Fitting a minibinder to an OsmC/Ohr family protein

A surface that mixes hydrocarbon with charge poses a double problem: a binder must cover the nonpolar side chains while leaving the polar ones with either water or a partner. The site studied here, on an OsmC/Ohr family protein from Vagococcus, was such a surface, with leucine, isoleucine and tyrosine lying among arginine, lysine, serine and glutamate, mostly on helices.

Target sequence: MREIKLVQGKEGIELPYETGNWVLLKEQGYSPVEMLVASVAACGAYVLQSILTKSHIAFEFSEVTASYTRSSEQKSQPLSSIEIVFELSVAKEHEQRVERLLALVNEYCPVIQSLSSDIVIKKQIRFK

Starting 63-residue minibinder: SNYYGLSREEIKDFARLDFAALFDPDAEAAFRSFLKKHGISEEQKPKYFDKALDLMLDELESG

A model of the two together, with the target as the first chain:
């Protein structure tokens, strides 16, 4: 069983890392909510890249952008939506197939599948 | 509906195991066992994967 160790630092709870600990607090680093959103986006990106690699579709990612909303209907303000935009290039003849394949990402992303179904996960591709 | 000797469910299992192996070393062992059981070589994996993706997309879009 793997464990993840966090430590109390001067500026907040920190995730240990070889080149410097990540402070998991807004304004000093990335907040817990921001880390969750980032993990969803990264997982989605890895699944999409895996699909393209295994389909022998040459691609180049330039960036992945994630935005989110929180519900004000609960005092904890949980995530209500996450939108992921994948900016990538593929040959023009592959663009329609890649767009269709995007529909499979959520099912095969363990991070997305671990989330409450109340959180809407939107995805889109911006072709360069 | 040609799934290269696999049933409809077996071709989908190919993709499920292949994706699971992305995040889990124990799933890699299960995928290797699946490949051996069905006589699927490393060279053949792309055609099985493509067929599985097509099937899963068609089911998702129709349901």
């Amino acid at each position: 069983m793997r464990e993840i160790k966090l430590v109390q630092g001067k500026e907040g709870i920190e995730l240990p890392y070889e080149t410097g600990n990540w402070v998991l607090l807004k304004e000093q680093g990335y907040s817990p909510v921001e880390m969750l959103v980032a993990s969803v986006a990264a997982c989605g990106a890895y699944v999409l890249q895996s699909i393209l690699t295994k389909s022998h579709i040459a691609f180049e990612f330039s960036e992945v952008t994630a935005s989110y909303t929180r519900s004000s209907e609960q005092k904890s303000q949980p995530l209500s939506s996450i939108e992921i935009v994948f900016e990538l290039s593929v040959a023009k003849e592959h663009e329609q197939r890649v767009e269709r394949l995007l529909a499979l990402v959520n099912e095969y992303c363990p991070v997305i599948q671990s989330l409450s179904s109340d959180i809407v996960i939107k995805k889109q591709i911006r072709f360069k | 509906s040609n799934y290269y000797g696999l049933s409809r469910e077996e071709i989908k299992d190919f993709a499920r195991l292949d994706f699971a192996a992305l995040f889990d070393p124990d799933a890699e062992a299960a995928f290797r066992s699946f490949l051996k059981k069905h006589g699927i070589s490393e060279e053949q994996k792309p055609k099985y994967f493509d067929k599985a993706l097509d099937l899963m997309l068609d089911e998702l879009e129709s349901g």

At the start, binder helix 1 placed Phe19 against target Ile51 and Tyr108, and Asp18 in a salt bridge with target Lys54. Helix 3 laid Phe49, Leu53, Met56, Leu57 and Leu60 along the site, while its Asp54, Asp58 and Glu61 paired with target Arg97 or Arg100.

Each variant was made by mutating the best binder so far, the incumbent, and was compared with it. All structures and effects came from computation, and none was measured in an experiment.

The first variant, Met56→Trp + Leu60→Ala, had lower predicted affinity than the starting design. Met56 had rested on target Leu104 and Tyr108, and Leu60 on target Ala103. The variant could not be placed reliably, so its contacts were unknown. A rigid indole may have fitted poorly where flexible methionine lay, or alanine may have given up useful packing.

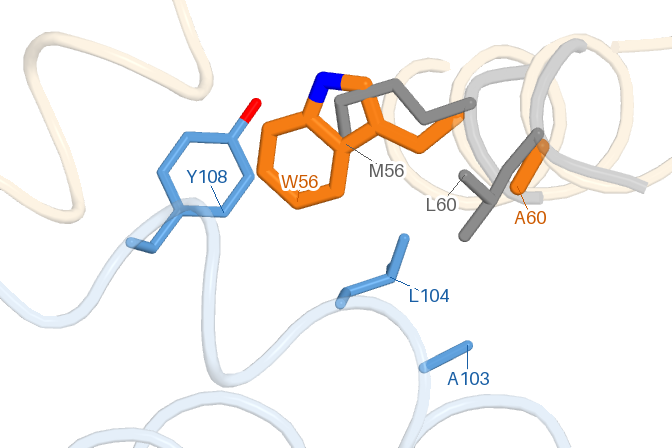
Met56→Trp + Leu60→Ala, with old side chains in gray, new ones in orange, and target Ala103, Leu104 and Tyr108 in blue. Throughout, dashed lines are the polar contacts of just the one model drawn; the description keeps to bonds found in a majority of the models.

Asp50→Gln + Asp54→Gln left predicted affinity about the same, and the starting design stayed. Whereas Asp50 had only grazed the target, Gln50 hydrogen-bonded to its Ser55 and the backbone of its Lys54. However, Gln54 gave up the salt bridge to target Arg97, and binder Asp58 lost its bridge to Arg100. The gains and losses may have cancelled.

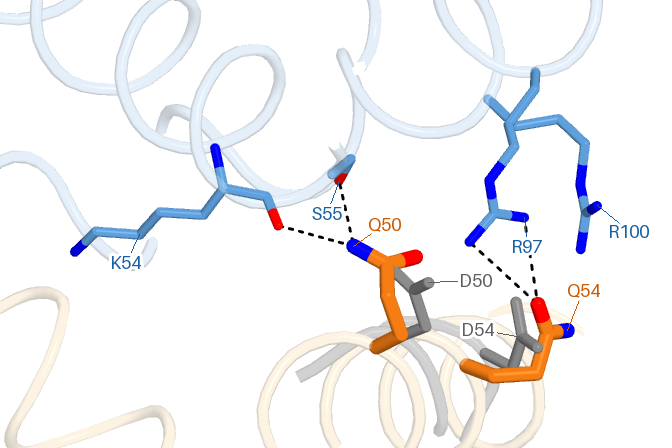
Asp50→Gln + Asp54→Gln beside target Lys54, Ser55, Arg97 and Arg100.

Phe23→Leu + Asp50→Asn was expected to enhance affinity and became the incumbent. Asn50 hydrogen-bonded to target Ser55, including its backbone, and to Arg97. An amide can both donate and accept hydrogen bonds, which plausibly suited this polar spot better than a carboxylate that only accepts them. Leu23 kept none of the steady contacts that Phe23 had made with target Cys43, Val47 and Pro110. The contacts thus pointed toward Asn50, although neither mutation was tested alone.

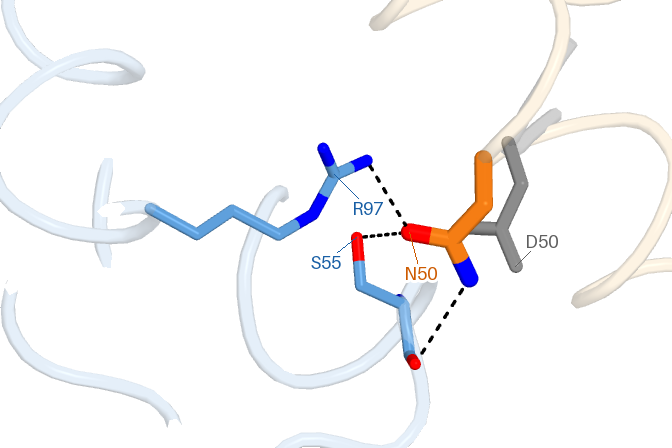
Asp50→Asn with target Ser55 and Arg97.

With Leu22→Phe + Leu60→Gln, predicted affinity was far lower. Leu22, originally against target Val47 and Ser50, lay on target Lys54 in the incumbent, and Leu60 still covered Ala103. No dependable arrangement of the new complex emerged. The ring may have been too bulky, or glutamine too polar a partner for an alanine methyl group.

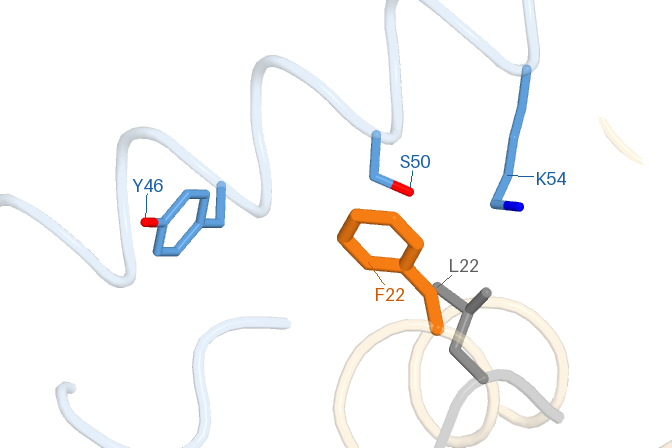
Leu22→Phe near target Tyr46, Ser50 and Lys54.

Phe49→Gln + Leu53→Val was predicted to destabilize the complex greatly. Phe49 had leaned on target Ile51 and Lys54, and Leu53 on target Leu101, but where their replacements sat was uncertain. Lysine has a long hydrocarbon stem that can form a nonpolar surface with a neighboring isoleucine, and glutamine would probably cover this less well than a phenyl ring.

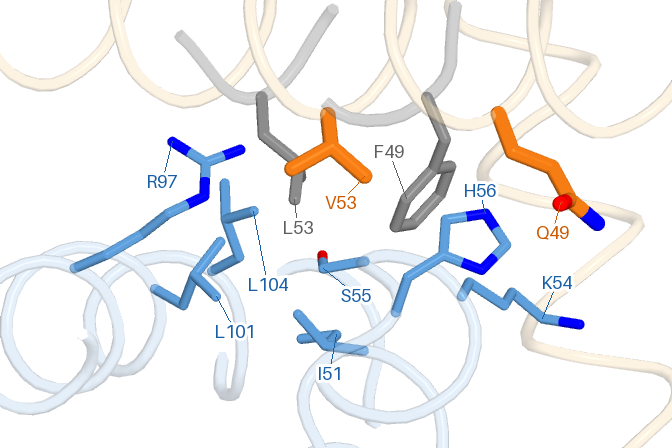
Phe49→Gln + Leu53→Val among target residues including Ile51, Lys54 and Leu101.

The single mutation Leu57→Trp lowered predicted affinity. Leu57 had nestled among target Arg100, Leu101 and Leu104, whereas the tryptophan variant found no convincing position. Here the loss could be assigned to one residue, and a likely reading was that a space suited to leucine could not take a large, flat ring system.

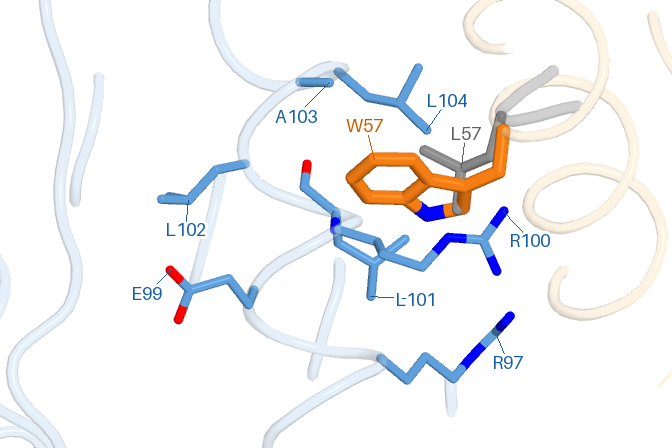
Leu57→Trp laid onto the earlier design's pose, with target residues including Arg100, Leu101 and Leu104.

Phe49→Tyr + Glu61→Gln was expected to reduce affinity sharply. Its binding geometry was unresolved, leaving only the old contacts as clues. Tyrosine added a hydroxyl to the ring that had met target Ile51 and Lys54, and burying such a group without a partner is costly. Glutamine removed a charge that had paired with target Arg100. Either could have contributed.

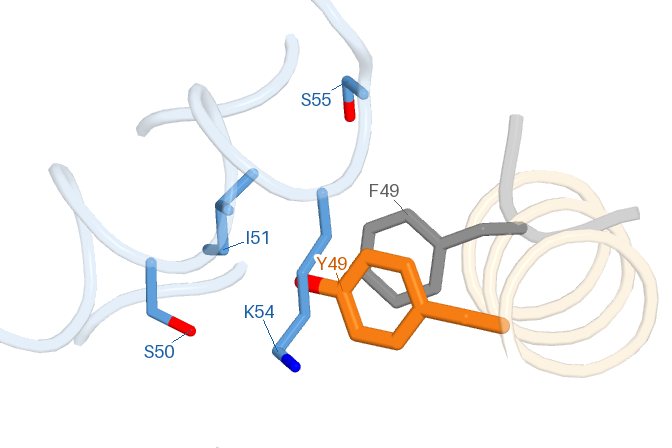
Phe49→Tyr beside target Ser50, Ile51, Lys54 and Ser55.

For Leu22→Trp + Phe49→Tyr, predicted affinity was lower than the incumbent's. Both original residues had touched target Lys54, so enlarging them may have crowded it, though there was no trustworthy structure to confirm this. Tyr49 had now appeared in two unfavorable variants, which cast suspicion on it without isolating its effect.

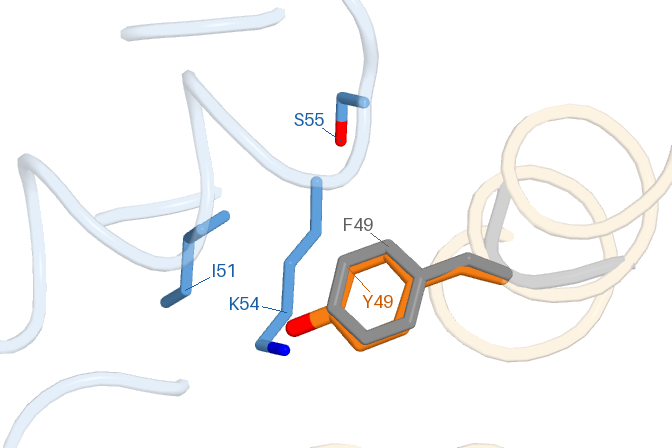
Phe49→Tyr superimposed on the earlier design's pose, near target Ile51, Lys54 and Ser55.

Phe49→Ile + Leu60→Met was predicted to destabilize the complex. It remained unclear whether the new residues could preserve the contacts with target Ile51, Lys54 and Ala103. Both mutations kept nonpolar character, suggesting that shape mattered too: isoleucine branches close to the backbone and lacks the reach and flat face of phenylalanine.

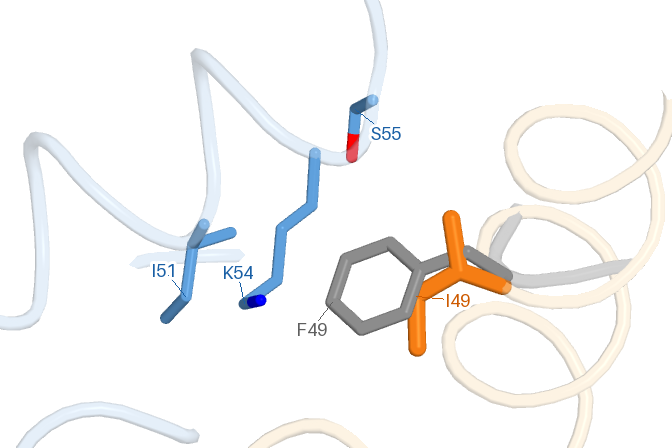
Phe49→Ile with target Ile51, Lys54 and Ser55.

Arg16→Trp + Leu53→Tyr gave much lower predicted affinity. On helix 1, Arg16 had only brushed target Tyr108, while on helix 3 Leu53 had sat against target Leu101. The variant could not be positioned with any certainty. One or both aromatic rings may have needed more room than the interface offered.

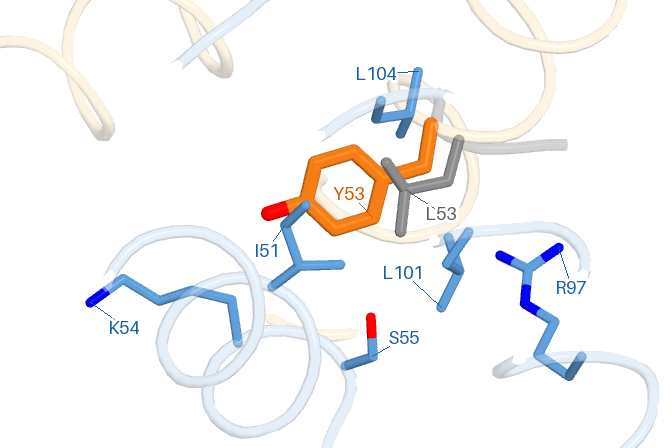
Leu53→Tyr among target residues including Ile51, Arg97, Leu101 and Leu104.

Asp13→Glu raised predicted affinity and was carried forward. This helix 1 mutation kept the negative charge and added one methylene group, and neither side chain made a steady contact with the target. Elsewhere, binder Asp18 gained a backbone hydrogen bond to target Lys54. The effect may have been indirect, since contacts at position 13 did not explain it.

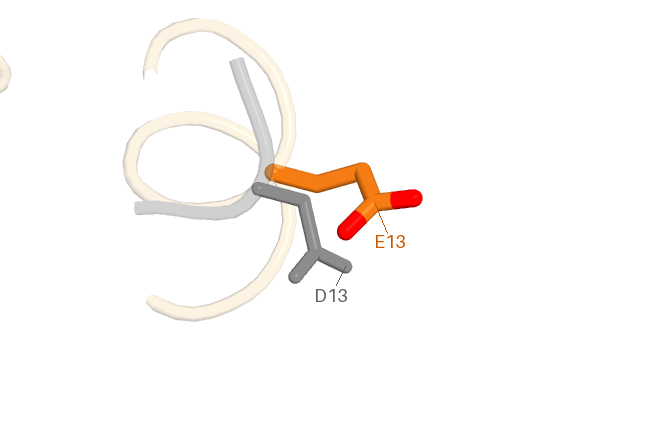
Asp13→Glu, with no target residue close enough to be drawn.

Ala15→Leu + Met56→Lys was predicted to stabilize the complex, and both mutations joined the incumbent. Leu15 reached target Tyr108, where alanine had made no lasting contact. Lys56 retained methionine's packing on target Leu104 and added a salt bridge to Glu107, so its hydrocarbon stem and charged tip each appeared to find a suitable partner. Either gain might have outweighed the loss of the recently acquired Asp18 backbone hydrogen bond.

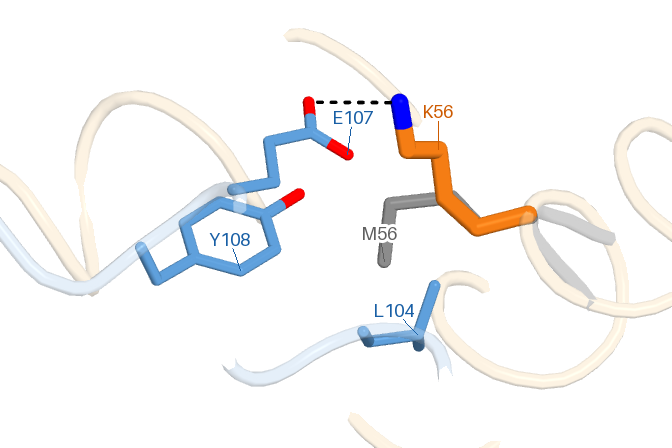
Met56→Lys beside target Leu104, Glu107 and Tyr108.

After Phe49→Glu + Leu57→Ala, predicted affinity was far lower. Glu49 formed a salt bridge with target Lys54 but lost the ring's contacts with Ile51 and Ser55. Ala57 scarcely reached target Arg100, Leu101 and Leu104, which leucine had covered. Other contacts shifted too, and binder Asn50 lost its bond to the target Ser55 backbone. A new ion pair apparently could not repay so much lost packing.

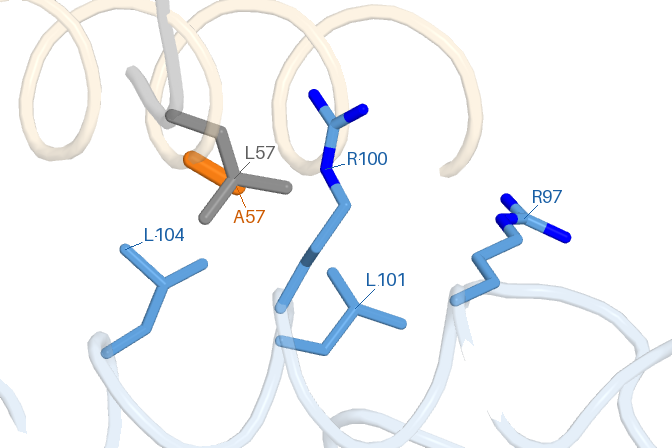
Leu57→Ala with target Arg97, Arg100, Leu101 and Leu104.

Ala29→Ile + Leu53→Ala had higher predicted affinity and took over as the incumbent. Position 29, on helix 2, had no steady target contact before or after, and Ala53 only skimmed target Leu101, on which Leu53 had rested. Meanwhile, binder Phe19 gained contact with target Lys54, binder Asp54 added a salt bridge to target Arg100, and Leu60 eased away from target Ala103. A smaller residue at 53 may have let the helices settle differently, or Ile29 may have altered the binder's own packing.

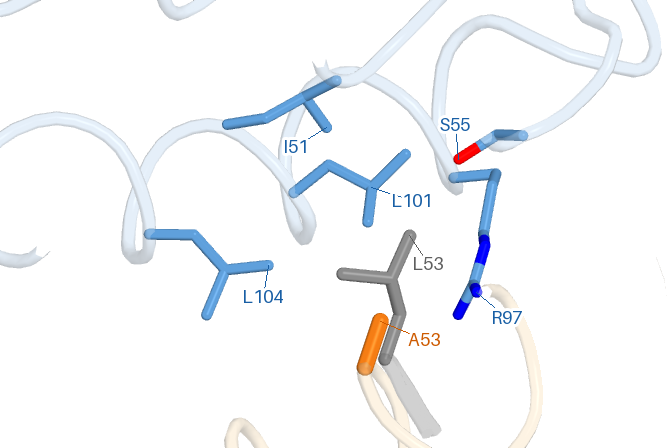
Leu53→Ala near target Ile51, Ser55, Arg97, Leu101 and Leu104.

Leu57→Phe + Leu60→Ala was expected to reduce affinity. Phe57 touched the same target residues as leucine, Arg100, Leu101 and Leu104, and Ala60 gave up only marginal contacts. However, binder Asp54 and Asp58 both lost their salt bridges to Arg100. The larger ring may have disturbed that arginine, consistent with the earlier result for tryptophan.

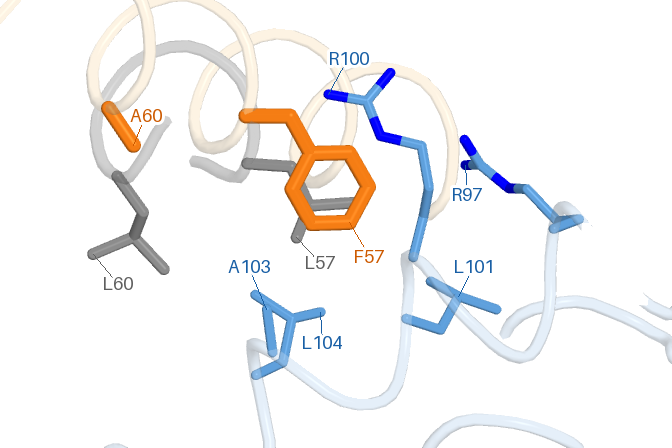
Leu57→Phe + Leu60→Ala facing target Arg97, Arg100, Leu101, Ala103 and Leu104.

Ser33→Ala made no appreciable difference to predicted affinity and was not kept. Neither residue at this helix 2 position engaged the target steadily, so the hydroxyl probably mattered little to the interface.

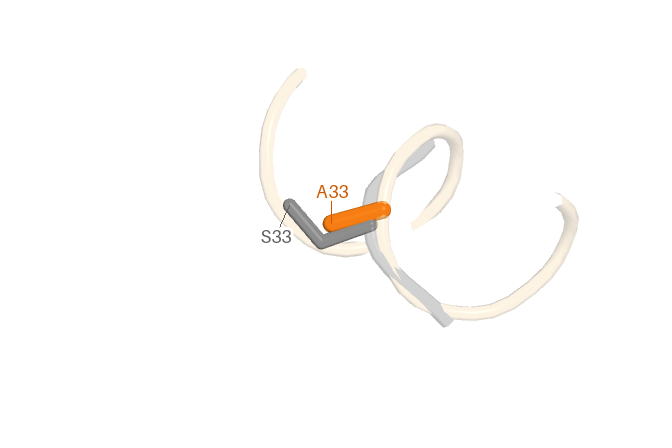
Ser33→Ala, with no target residue near enough to appear.

Asn50→Tyr + Asp54→Val was predicted to destabilize the complex severely. Tyr50 lay against target Arg97 and Leu101 but made none of asparagine's hydrogen bonds to Ser55 and Arg97. Val54 touched target Arg100 but could not replace the salt bridges to both arginines, and binder Glu61 lost its bridge as well. Packing seemed a poor substitute for polar partners in this part of the site.

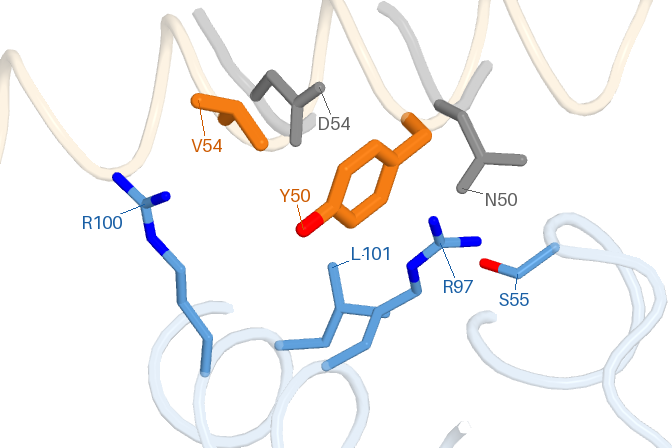
Asn50→Tyr + Asp54→Val with target Ser55, Arg97, Arg100 and Leu101.

Pro46→Gln + Leu60→Val led to much lower predicted affinity. Gln46 maintained proline's contact with target His56, and Val60 lost what little contact leucine had, but binder Asn50 no longer bonded to the target Ser55 backbone. Proline restricts the backbone and may have helped position this end of helix 3. The contacts alone did not account for so large a drop.

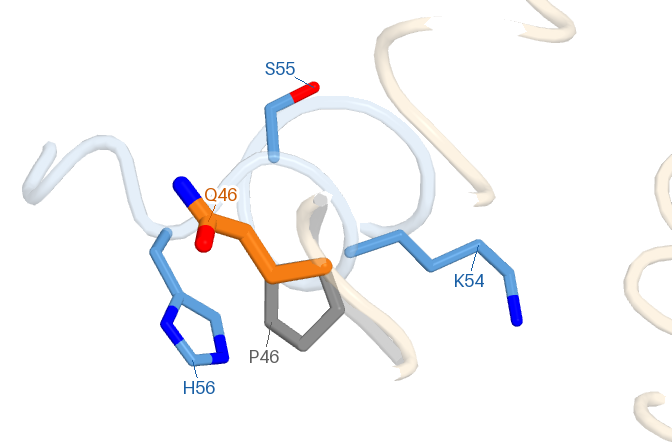
Pro46→Gln beside target Lys54, Ser55 and His56.

The best design overall therefore carried Asp13→Glu + Ala15→Leu + Phe23→Leu + Ala29→Ile + Asp50→Asn + Leu53→Ala + Met56→Lys. Its predicted affinity was far higher than that of the starting design, and its interface was modelled with confidence, with Leu23 now resting on target Pro110.

Final sequence: SNYYGLSREEIKEFLRLDFAALLDPDAEIAFRSFLKKHGISEEQKPKYFNKAADLKLDELESG

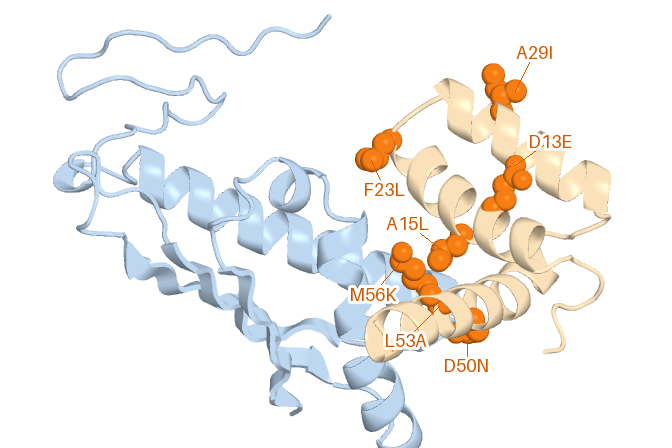
The whole final complex, with the target in pale blue, the binder in pale orange, and side chains that differ from the start as orange spheres.

For the nonpolar parts of this target, the predictions favored closely fitted side chains: binder Phe49 against target Ile51, Lys54 and Ser55, and binder Leu57 among target Arg100, Leu101 and Leu104. On helix 1, the favored design used Leu15 and Phe19 to cover target Tyr108, and Asp18 and Leu22 to meet target Lys54. It also kept Pro46 beside target His56 and a small residue at binder position 53.

For the polar parts, the predictions favored an asparagine at binder position 50 to hydrogen-bond with target Ser55 and Arg97, acids at 54, 58 and 61 to face the target's arginines, and a lysine at 56 to span target Leu104 and Glu107. Because most mutations came in pairs, these preferences were largely inferred. With that caution, the predictions argued against replacing Phe49, putting aromatic bulk at binder positions 22, 53, 56 or 57, trimming Leu57, or trading the hydrogen bonds and salt bridges at 50 and 54 for packing alone.